User: What surface does this antibody Fv cover on its target, galectin-3-binding protein A-like from Mizuhopecten yessoensis?

Target sequence: MAPFPYLLLVFLIGLNTYTECSTTPSFTNDSVTTTSPFVVRLVNGATNISGRVEVFHDGQWGTVCDDSWDNYDAVVVCRMIGYSNATRVGSAYFGAGSGPIWMDNVGCDGSEQSLDECWFNGWGIENCAHSQDAGVICFAEDQGDFYQAILVSFAH

Starting Fv: VH: DVQLVESGGGLVQPGGSRKLSCSASGFTFSESPMHWVRQAPEKGLEWVAYIGDGDGKIYYADTVKGRFTISRDDPKNTLFLQMTSLRSEDTAMYYCVRQPVPSPNSLSYFWGQGTTLTVSS VL: DIVMTQATSSVPVTPGESVSISCRSSKSLLNSNGNAFLYWFLQRPGQSPQLLIYRVSIRASGVPDRFSGSGSGTAFTLTISRLEAEDVGVYYCMQKENKISTFGAGTKLELK

The two are predicted to dock like this:
Amino acid sequence: MAPFPYLLLVFLIGLNTYTECSTTPSFTNDSVTTTSPFVVRLVNGATNISGRVEVFHDGQWGTVCDDSWDNYDAVVVCRMIGYSNATRVGSAYFGAGSGPIWMDNVGCDGSEQSLDECWFNGWGIENCAHSQDAGVICFAEDQGDFYQAILVSFAH
Amino acid sequence: DVQLVESGGGLVQPGGSRKLSCSASGFTFSESPMHWVRQAPEKGLEWVAYIGDGDGKIYYADTVKGRFTISRDDPKNTLFLQMTSLRSEDTAMYYCVRQPVPSPNSLSYFWGQGTTLTVSS
Amino acid sequence: DIVMTQATSSVPVTPGESVSISCRSSKSLLNSNGNAFLYWFLQRPGQSPQLLIYRVSIRASGVPDRFSGSGSGTAFTLTISRLEAEDVGVYYCMQKENKISTFGAGTKLELK
Repeated sequence: MAPFPYLLLVFLIGLNTYTECSTTPSFTNDSVTTTSPFVVRLVNGATNISGRVEVFHDGQWGTVCDDSWDNYDAVVVCRMIGYSNATRVGSAYFGAGSGPIWMDNVGCDGSEQSLDECWFNGWGIENCAHSQDAGVICFAEDQGDFYQAILVSFAH
Repeated sequence: DVQLVESGGGLVQPGGSRKLSCSASGFTFSESPMHWVRQAPEKGLEWVAYIGDGDGKIYYADTVKGRFTISRDDPKNTLFLQMTSLRSEDTAMYYCVRQPVPSPNSLSYFWGQGTTLTVSS
Repeated sequence: DIVMTQATSSVPVTPGESVSISCRSSKSLLNSNGNAFLYWFLQRPGQSPQLLIYRVSIRASGVPDRFSGSGSGTAFTLTISRLEAEDVGVYYCMQKENKISTFGAGTKLELK
């Protein structure tokens, strides 16, 4: 599995492969299944599973402000790209982006399937600078965390 | 097994001060945003304060703003609520609450057992 | 601050009935994608609150399917079909906005 290029396009590619579907006739609701998917990408990370979070909206890639950015928000992003655990970073840890700052005060509870399902101020409603661009570091689902907890809790 | 244990309640006179503590275990405390929620006798729940996981973000309900200070000591896994200028309407059971744990199968809030503050002359 | 109103403070109930509990917000809870961050909690006597429903209509894990949530905008309803005696307690709605939460005053269900 190619981590970076594949992960950046997984939702677009997944939606394309998802169109293989059902032979069951649906009514004229096929247009509903063609709504543009919400997509994210990770930019300027040291690996394909870390980087500045950028979101595509209104024909443009833009960034997410680190105001109220926490690990629950990061987990939603990382789950969108196939990873179950995350650490958030802020203050343009992965470099300042450019263009619009699309999301500010993102308030995920961690159960959302997509970042745009979380609470936030509204598209492009922000009081930030790109020196506040948010990022994530994703981790695989944790057999590792499970094993680490076991190792740390060895008995006396 | 997440545990949240509040302490520091008791009887305080109006205008007085009190600091509540919440001892946390069973999760990575430093990475968890935390809340205080209170419940007055025979009344409903009222959210009091939020503190982020080190991002510097702190929010208060309007009813306590300027009088209460939320803080955390991450090395000691402890959440605090410093209360000053206490009023009779601050009488309540105070709960330490962990923001929902991200889980593939469910959303859960974790609540402590509460500590009772009574503000009375 | 947003105000959450549960107009009914107490409802006497009988097991087997269906009952609905209403909650209204002082402003729309819809965000820019049409989601509303409206939650329902049950506090049974002597217990901490338990999450029942999140984001208007999604049942929390382990919550029986007799509980359902609905609504949009400013008006929300929790419905309990085939109520059981263990369902008594105080039901709170809560909204969440920018890390700030606001509870309704609660609706108590009690056996007749």

Model: It covers a largely acidic patch of loops and short helices, including D67, S68, D70, Y72 and the stretch from D109 to F120, with R88 on a neighbouring strand. All structures are computed, and binding effects are inferred from them rather than measured. Numbering is sequential along each chain. Binder residues are marked heavy or light, and all others belong to the target.

User: What does heavy K57->D + heavy Q99->W do to the starting design?

Model: Predicted binding is stronger, making this the best design so far. In CDR-H2, heavy K57 forms a salt bridge with D67, whereas the shorter aspartate lies against S68 and hydrogen-bonds to its backbone. In CDR-H3, tryptophan keeps the glutamine's packing and backbone hydrogen bond with Y72, and its broad ring also reaches D109. Heavy Y50 gains a hydrogen bond to D70, although heavy D53 now sits close to that like charge. Neither edit can be credited separately.

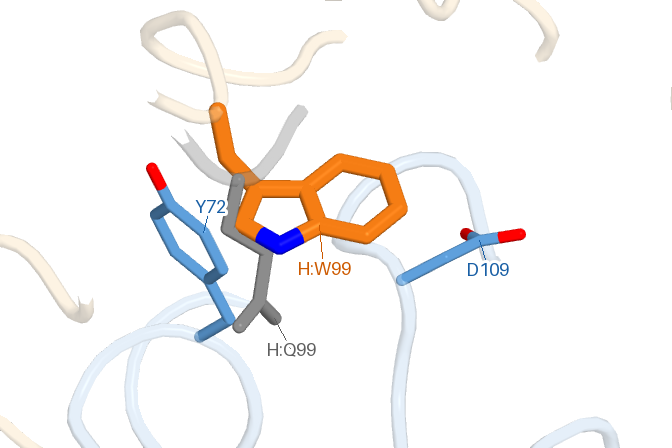
Heavy Q99->W near Y72 and D109, with the old binder overlaid on the new pose, the old side chain gray, the new one orange and target residues blue. These views use one predicted model apiece and draw its polar contacts as dashes; the text counts only contacts that most of the models share.

User: What about light N31->H on top of that?

Model: The edit is predicted to be neutral and is not kept. This CDR-L1 asparagine already rests on W119 and hydrogen-bonds to the F120 backbone. Histidine does both and adds packing against F120, so either polar side chain seems to fit.

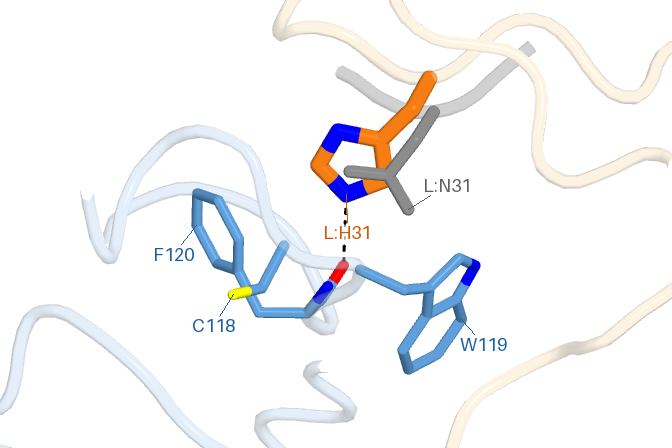
Light N31->H beside C118, W119 and F120.

User: And light F37->Y + light K96->Y?

Model: This variant is predicted to bind more weakly, so it is dropped. Light F37, in CDR-L1, sits against C118 and W119. Tyrosine leaves them for D109 and E112, hydrogen-bonding to E112 and the E117 backbone. In CDR-L3, light K96 loses its hydrogen bond to the G107 backbone, and its replacement only grazes D109. Lost aromatic packing or the removal of a positive charge near acidic loops could each be responsible.

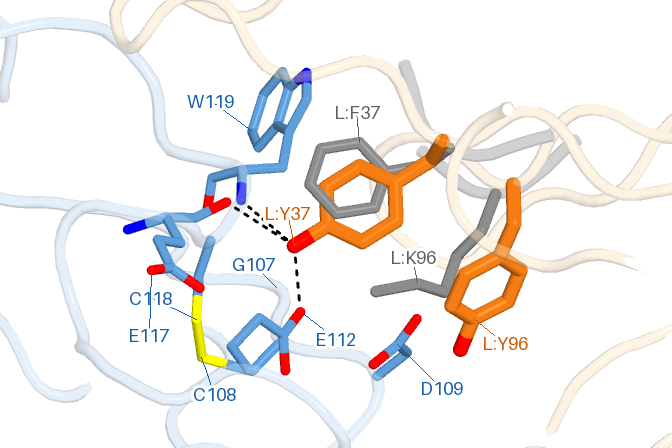
Light F37->Y + light K96->Y among G107, D109, E112, E117, C118 and W119.

User: How does heavy P104->G fare?

Model: Predicted binding is about the same, and the proline stays. It lies against R79 and Q113 from CDR-H3, while glycine makes no lasting contact. Elsewhere, light N98 gains a hydrogen bond to the target's N105. The proline's packing appears dispensable.

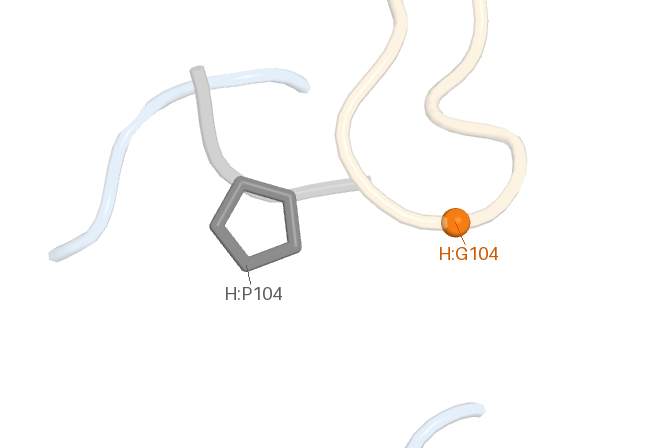
Heavy P104->G, with the old binder overlaid on the new pose and no target residue near enough to draw.

User: What about its neighbour, heavy N105->G?

Model: The edit is predicted to be tolerated, without a gain, and is left out. The asparagine's backbone hydrogen-bonds to the backbone of S111, and glycine loses that link. This part of CDR-H3 seems to contribute little.

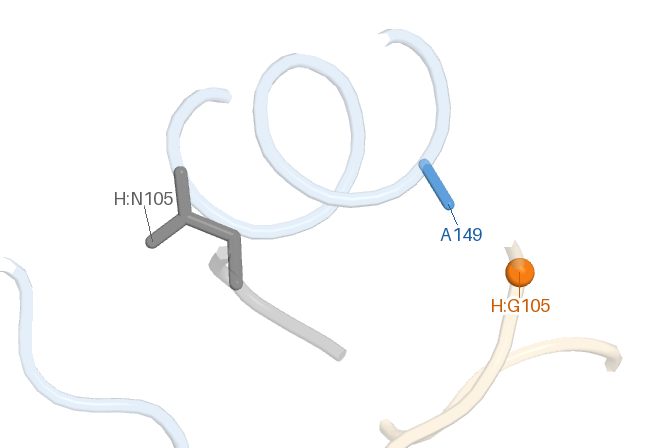
Heavy N105->G with A149, the old binder overlaid on the new pose.

User: What happens with heavy Y50->K?

Model: Predicted binding is much weaker, and the edit is rejected. This CDR-H2 tyrosine hydrogen-bonds to D70. Lysine might seem a natural partner for an aspartate, yet it hardly reaches it. Packing is also lost between heavy P33 and D70 and between heavy D53 and R88, despite some new CDR-H3 contacts. The rigid ring probably positions its hydroxyl and supports its neighbours in a way a flexible chain cannot.

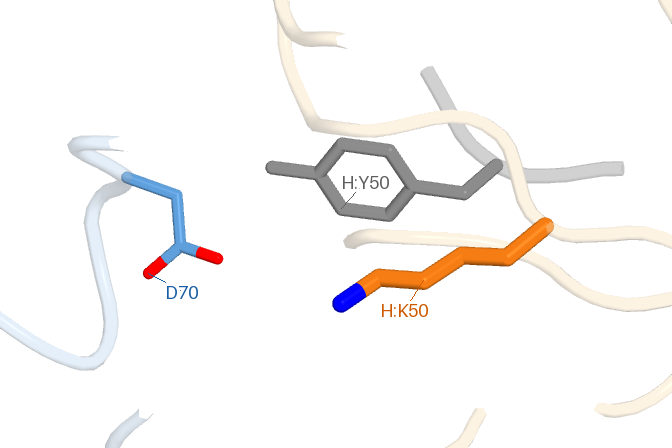
Heavy Y50->K beside D70.

User: And heavy E31->L?

Model: The predicted effect is positive, and this becomes the best design so far. The CDR-H1 glutamate only brushes N71, A86 and T87, and leucine does likewise while also approaching Q148. Heavy P100 gains a backbone hydrogen bond to Y72, and heavy P102 packs against that ring. The leucine's own contacts explain little, but shedding a negative charge near an acidic target may help.

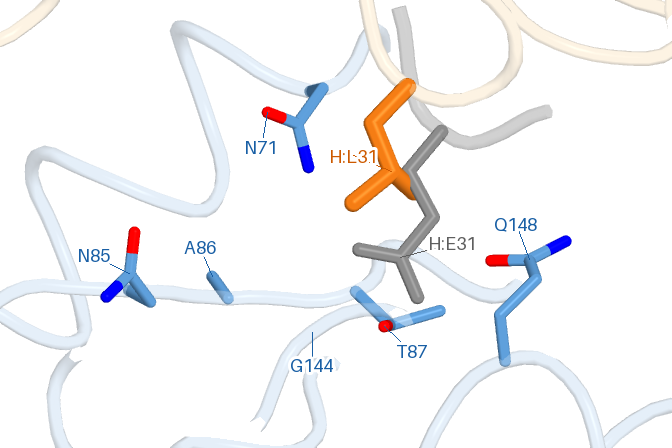
Heavy E31->L near N71, A86, T87 and Q148.

User: What does heavy P100->N + light N31->H do?

Model: The pair is predicted to be beneficial and is carried forward as the best design so far. Heavy P100 has a backbone hydrogen bond to Y72 and packs against D109, whereas asparagine makes no persistent contact. Instead, heavy W99 gains packing on D109, and heavy V101 meets G110 and hydrogen-bonds through its backbone to R79, while heavy P102 leaves Y72 and V75. Light H31 again adds F120 packing. Since the histidine alone is neutral in an earlier design, removing the proline may let CDR-H3 settle better, though the edits could also act together.

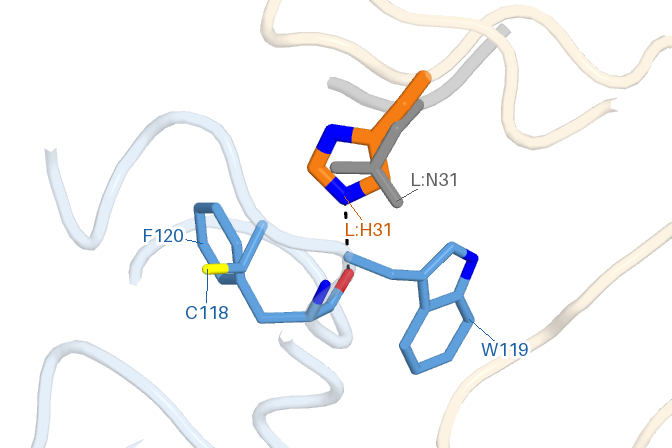
Light N31->H against C118, W119 and F120.

User: How about heavy T28->N + heavy R98->V?

Model: Predicted binding hardly changes, so neither is adopted. Heavy T28, in CDR-H1, skims D145, and asparagine has no stable contact. At the base of CDR-H3, arginine and valine both make only glancing contact with Y72. Both positions look peripheral.

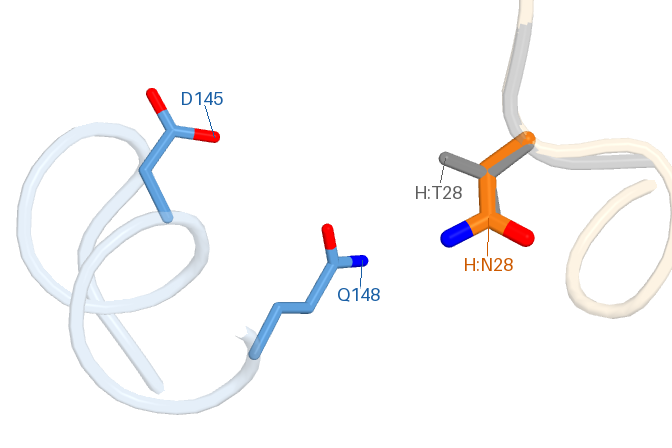
Heavy T28->N near D145 and Q148.

User: And light K96->R?

Model: The predicted effect is neutral, and lysine remains. Arginine preserves the positive charge and the hydrogen bond to the G107 backbone, so it apparently does the same job.

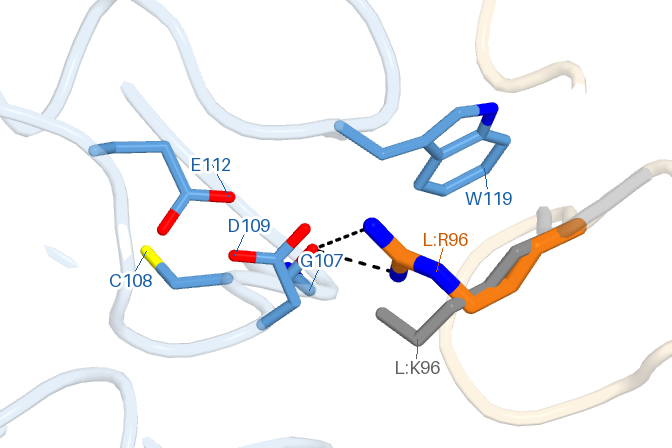
Light K96->R near G107, C108, D109, E112 and W119.

User: What comes of heavy D53->Y + heavy P104->L?

Model: The variant is predicted to bind far more weakly and is discarded. Heavy D53, in CDR-H2, forms a salt bridge with R88, packs among D70, N71 and R88, and hydrogen-bonds to the N71 backbone. Tyrosine stays by N71 and bonds to the A86 backbone but gives up R88. The hydrogen bonds from heavy Y50 to D70 and from heavy D57 to S68 also disappear, despite new contacts with Y72 and F139. Leucine loses the proline's contact with R79. Because glycine is tolerated there in an earlier design, the missing aspartate is the likelier cause.

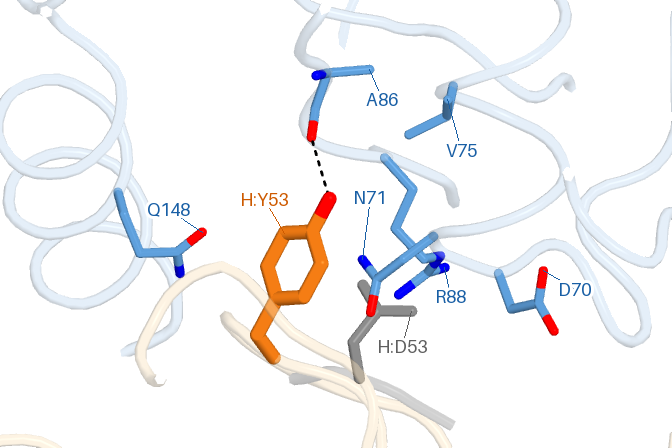
Heavy D53->Y among D70, N71, A86 and R88.

User: What about heavy S103->A?

Model: It is predicted to be neutral and is not retained. Serine and alanine both sit at the fringe of R79, suggesting that this CDR-H3 hydroxyl adds little.

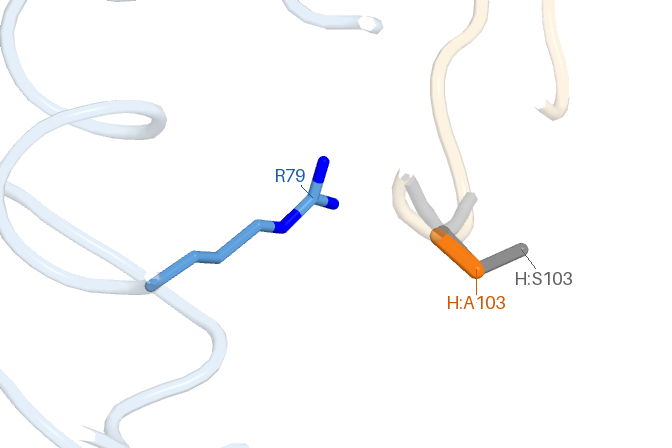
Heavy S103->A near R79.

User: And heavy D53->K + light N98->T?

Model: The combination is predicted to be severely damaging, so the best design so far stands. Lysine contacts N71 and the A86 backbone but cannot pair with the positive R88, and heavy D55 loses its salt bridge to R88 too. In CDR-L3, threonine keeps the asparagine's packing on W119 but loses its hydrogen bond to S68 and its contact with the target's N105. Either edit could contribute. Still, both variants that replace heavy D53 suggest that pairing with R88 outweighs the aspartate's uncomfortable closeness to D70.

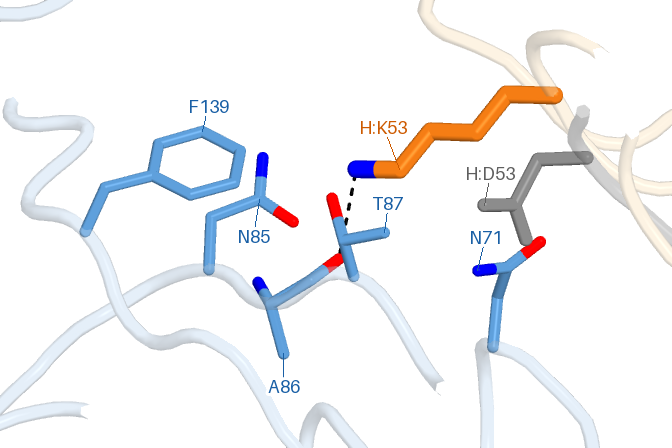
Heavy D53->K near N71, A86, T87 and F139, with the old binder overlaid on the new pose.

User: How does heavy S30->G + light K99->R turn out?

Model: Predicted binding is essentially unchanged, and the pair is set aside. Glycine drops only a faint CDR-H1 contact with D145. Light K99, in CDR-L3, forms salt bridges with D70 and D73 and hydrogen-bonds to the backbones of S68 and V106. Arginine keeps these and adds a bond to the C108 backbone, while losing packing on S68. Either long, positive side chain seems to suit this acidic site.

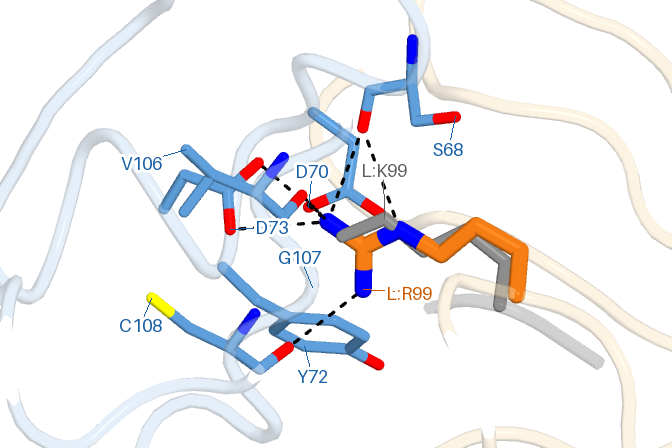
Light K99->R among S68, D70, D73, V106, G107 and C108.

User: Which design is best overall?

Model: It carries heavy E31->L + heavy K57->D + heavy Q99->W + heavy P100->N + light N31->H. It is predicted to bind much more tightly than the start, with a confidently modelled interface.

Final Fv: VH: DVQLVESGGGLVQPGGSRKLSCSASGFTFSLSPMHWVRQAPEKGLEWVAYIGDGDGDIYYADTVKGRFTISRDDPKNTLFLQMTSLRSEDTAMYYCVRWNVPSPNSLSYFWGQGTTLTVSS VL: DIVMTQATSSVPVTPGESVSISCRSSKSLLHSNGNAFLYWFLQRPGQSPQLLIYRVSIRASGVPDRFSGSGSGTAFTLTISRLEAEDVGVYYCMQKENKISTFGAGTKLELK

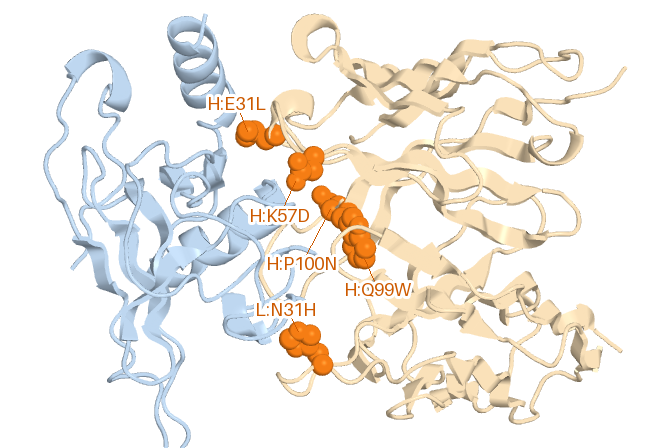
The whole final complex, with the target pale blue, the binder pale orange and side chains that differ from the start as orange spheres.

User: So what does this target want from a binder?

Model: The predictions favor charges matched to their local partners. Aspartates at heavy 53 and 55 face R88, tyrosine at heavy 50 hydrogen-bonds to D70, and lysine or arginine at light 96 and 99 serves the G107 backbone and the D70 and D73 pair. They also favor aromatic packing, with light F37 against W119 and heavy W99 against Y72, the latter introduced together with heavy D57 beside S68. Leucine is preferred to glutamate at heavy 31, and asparagine at heavy 100 is favored in the company of light H31.

Heavy 103 to 105 tolerate smaller side chains, without predicted gain. The changes to avoid are lysine at heavy 50, tyrosines at light 37 and 96 together and, judging from paired edits, giving up the acidic side chain at heavy 53.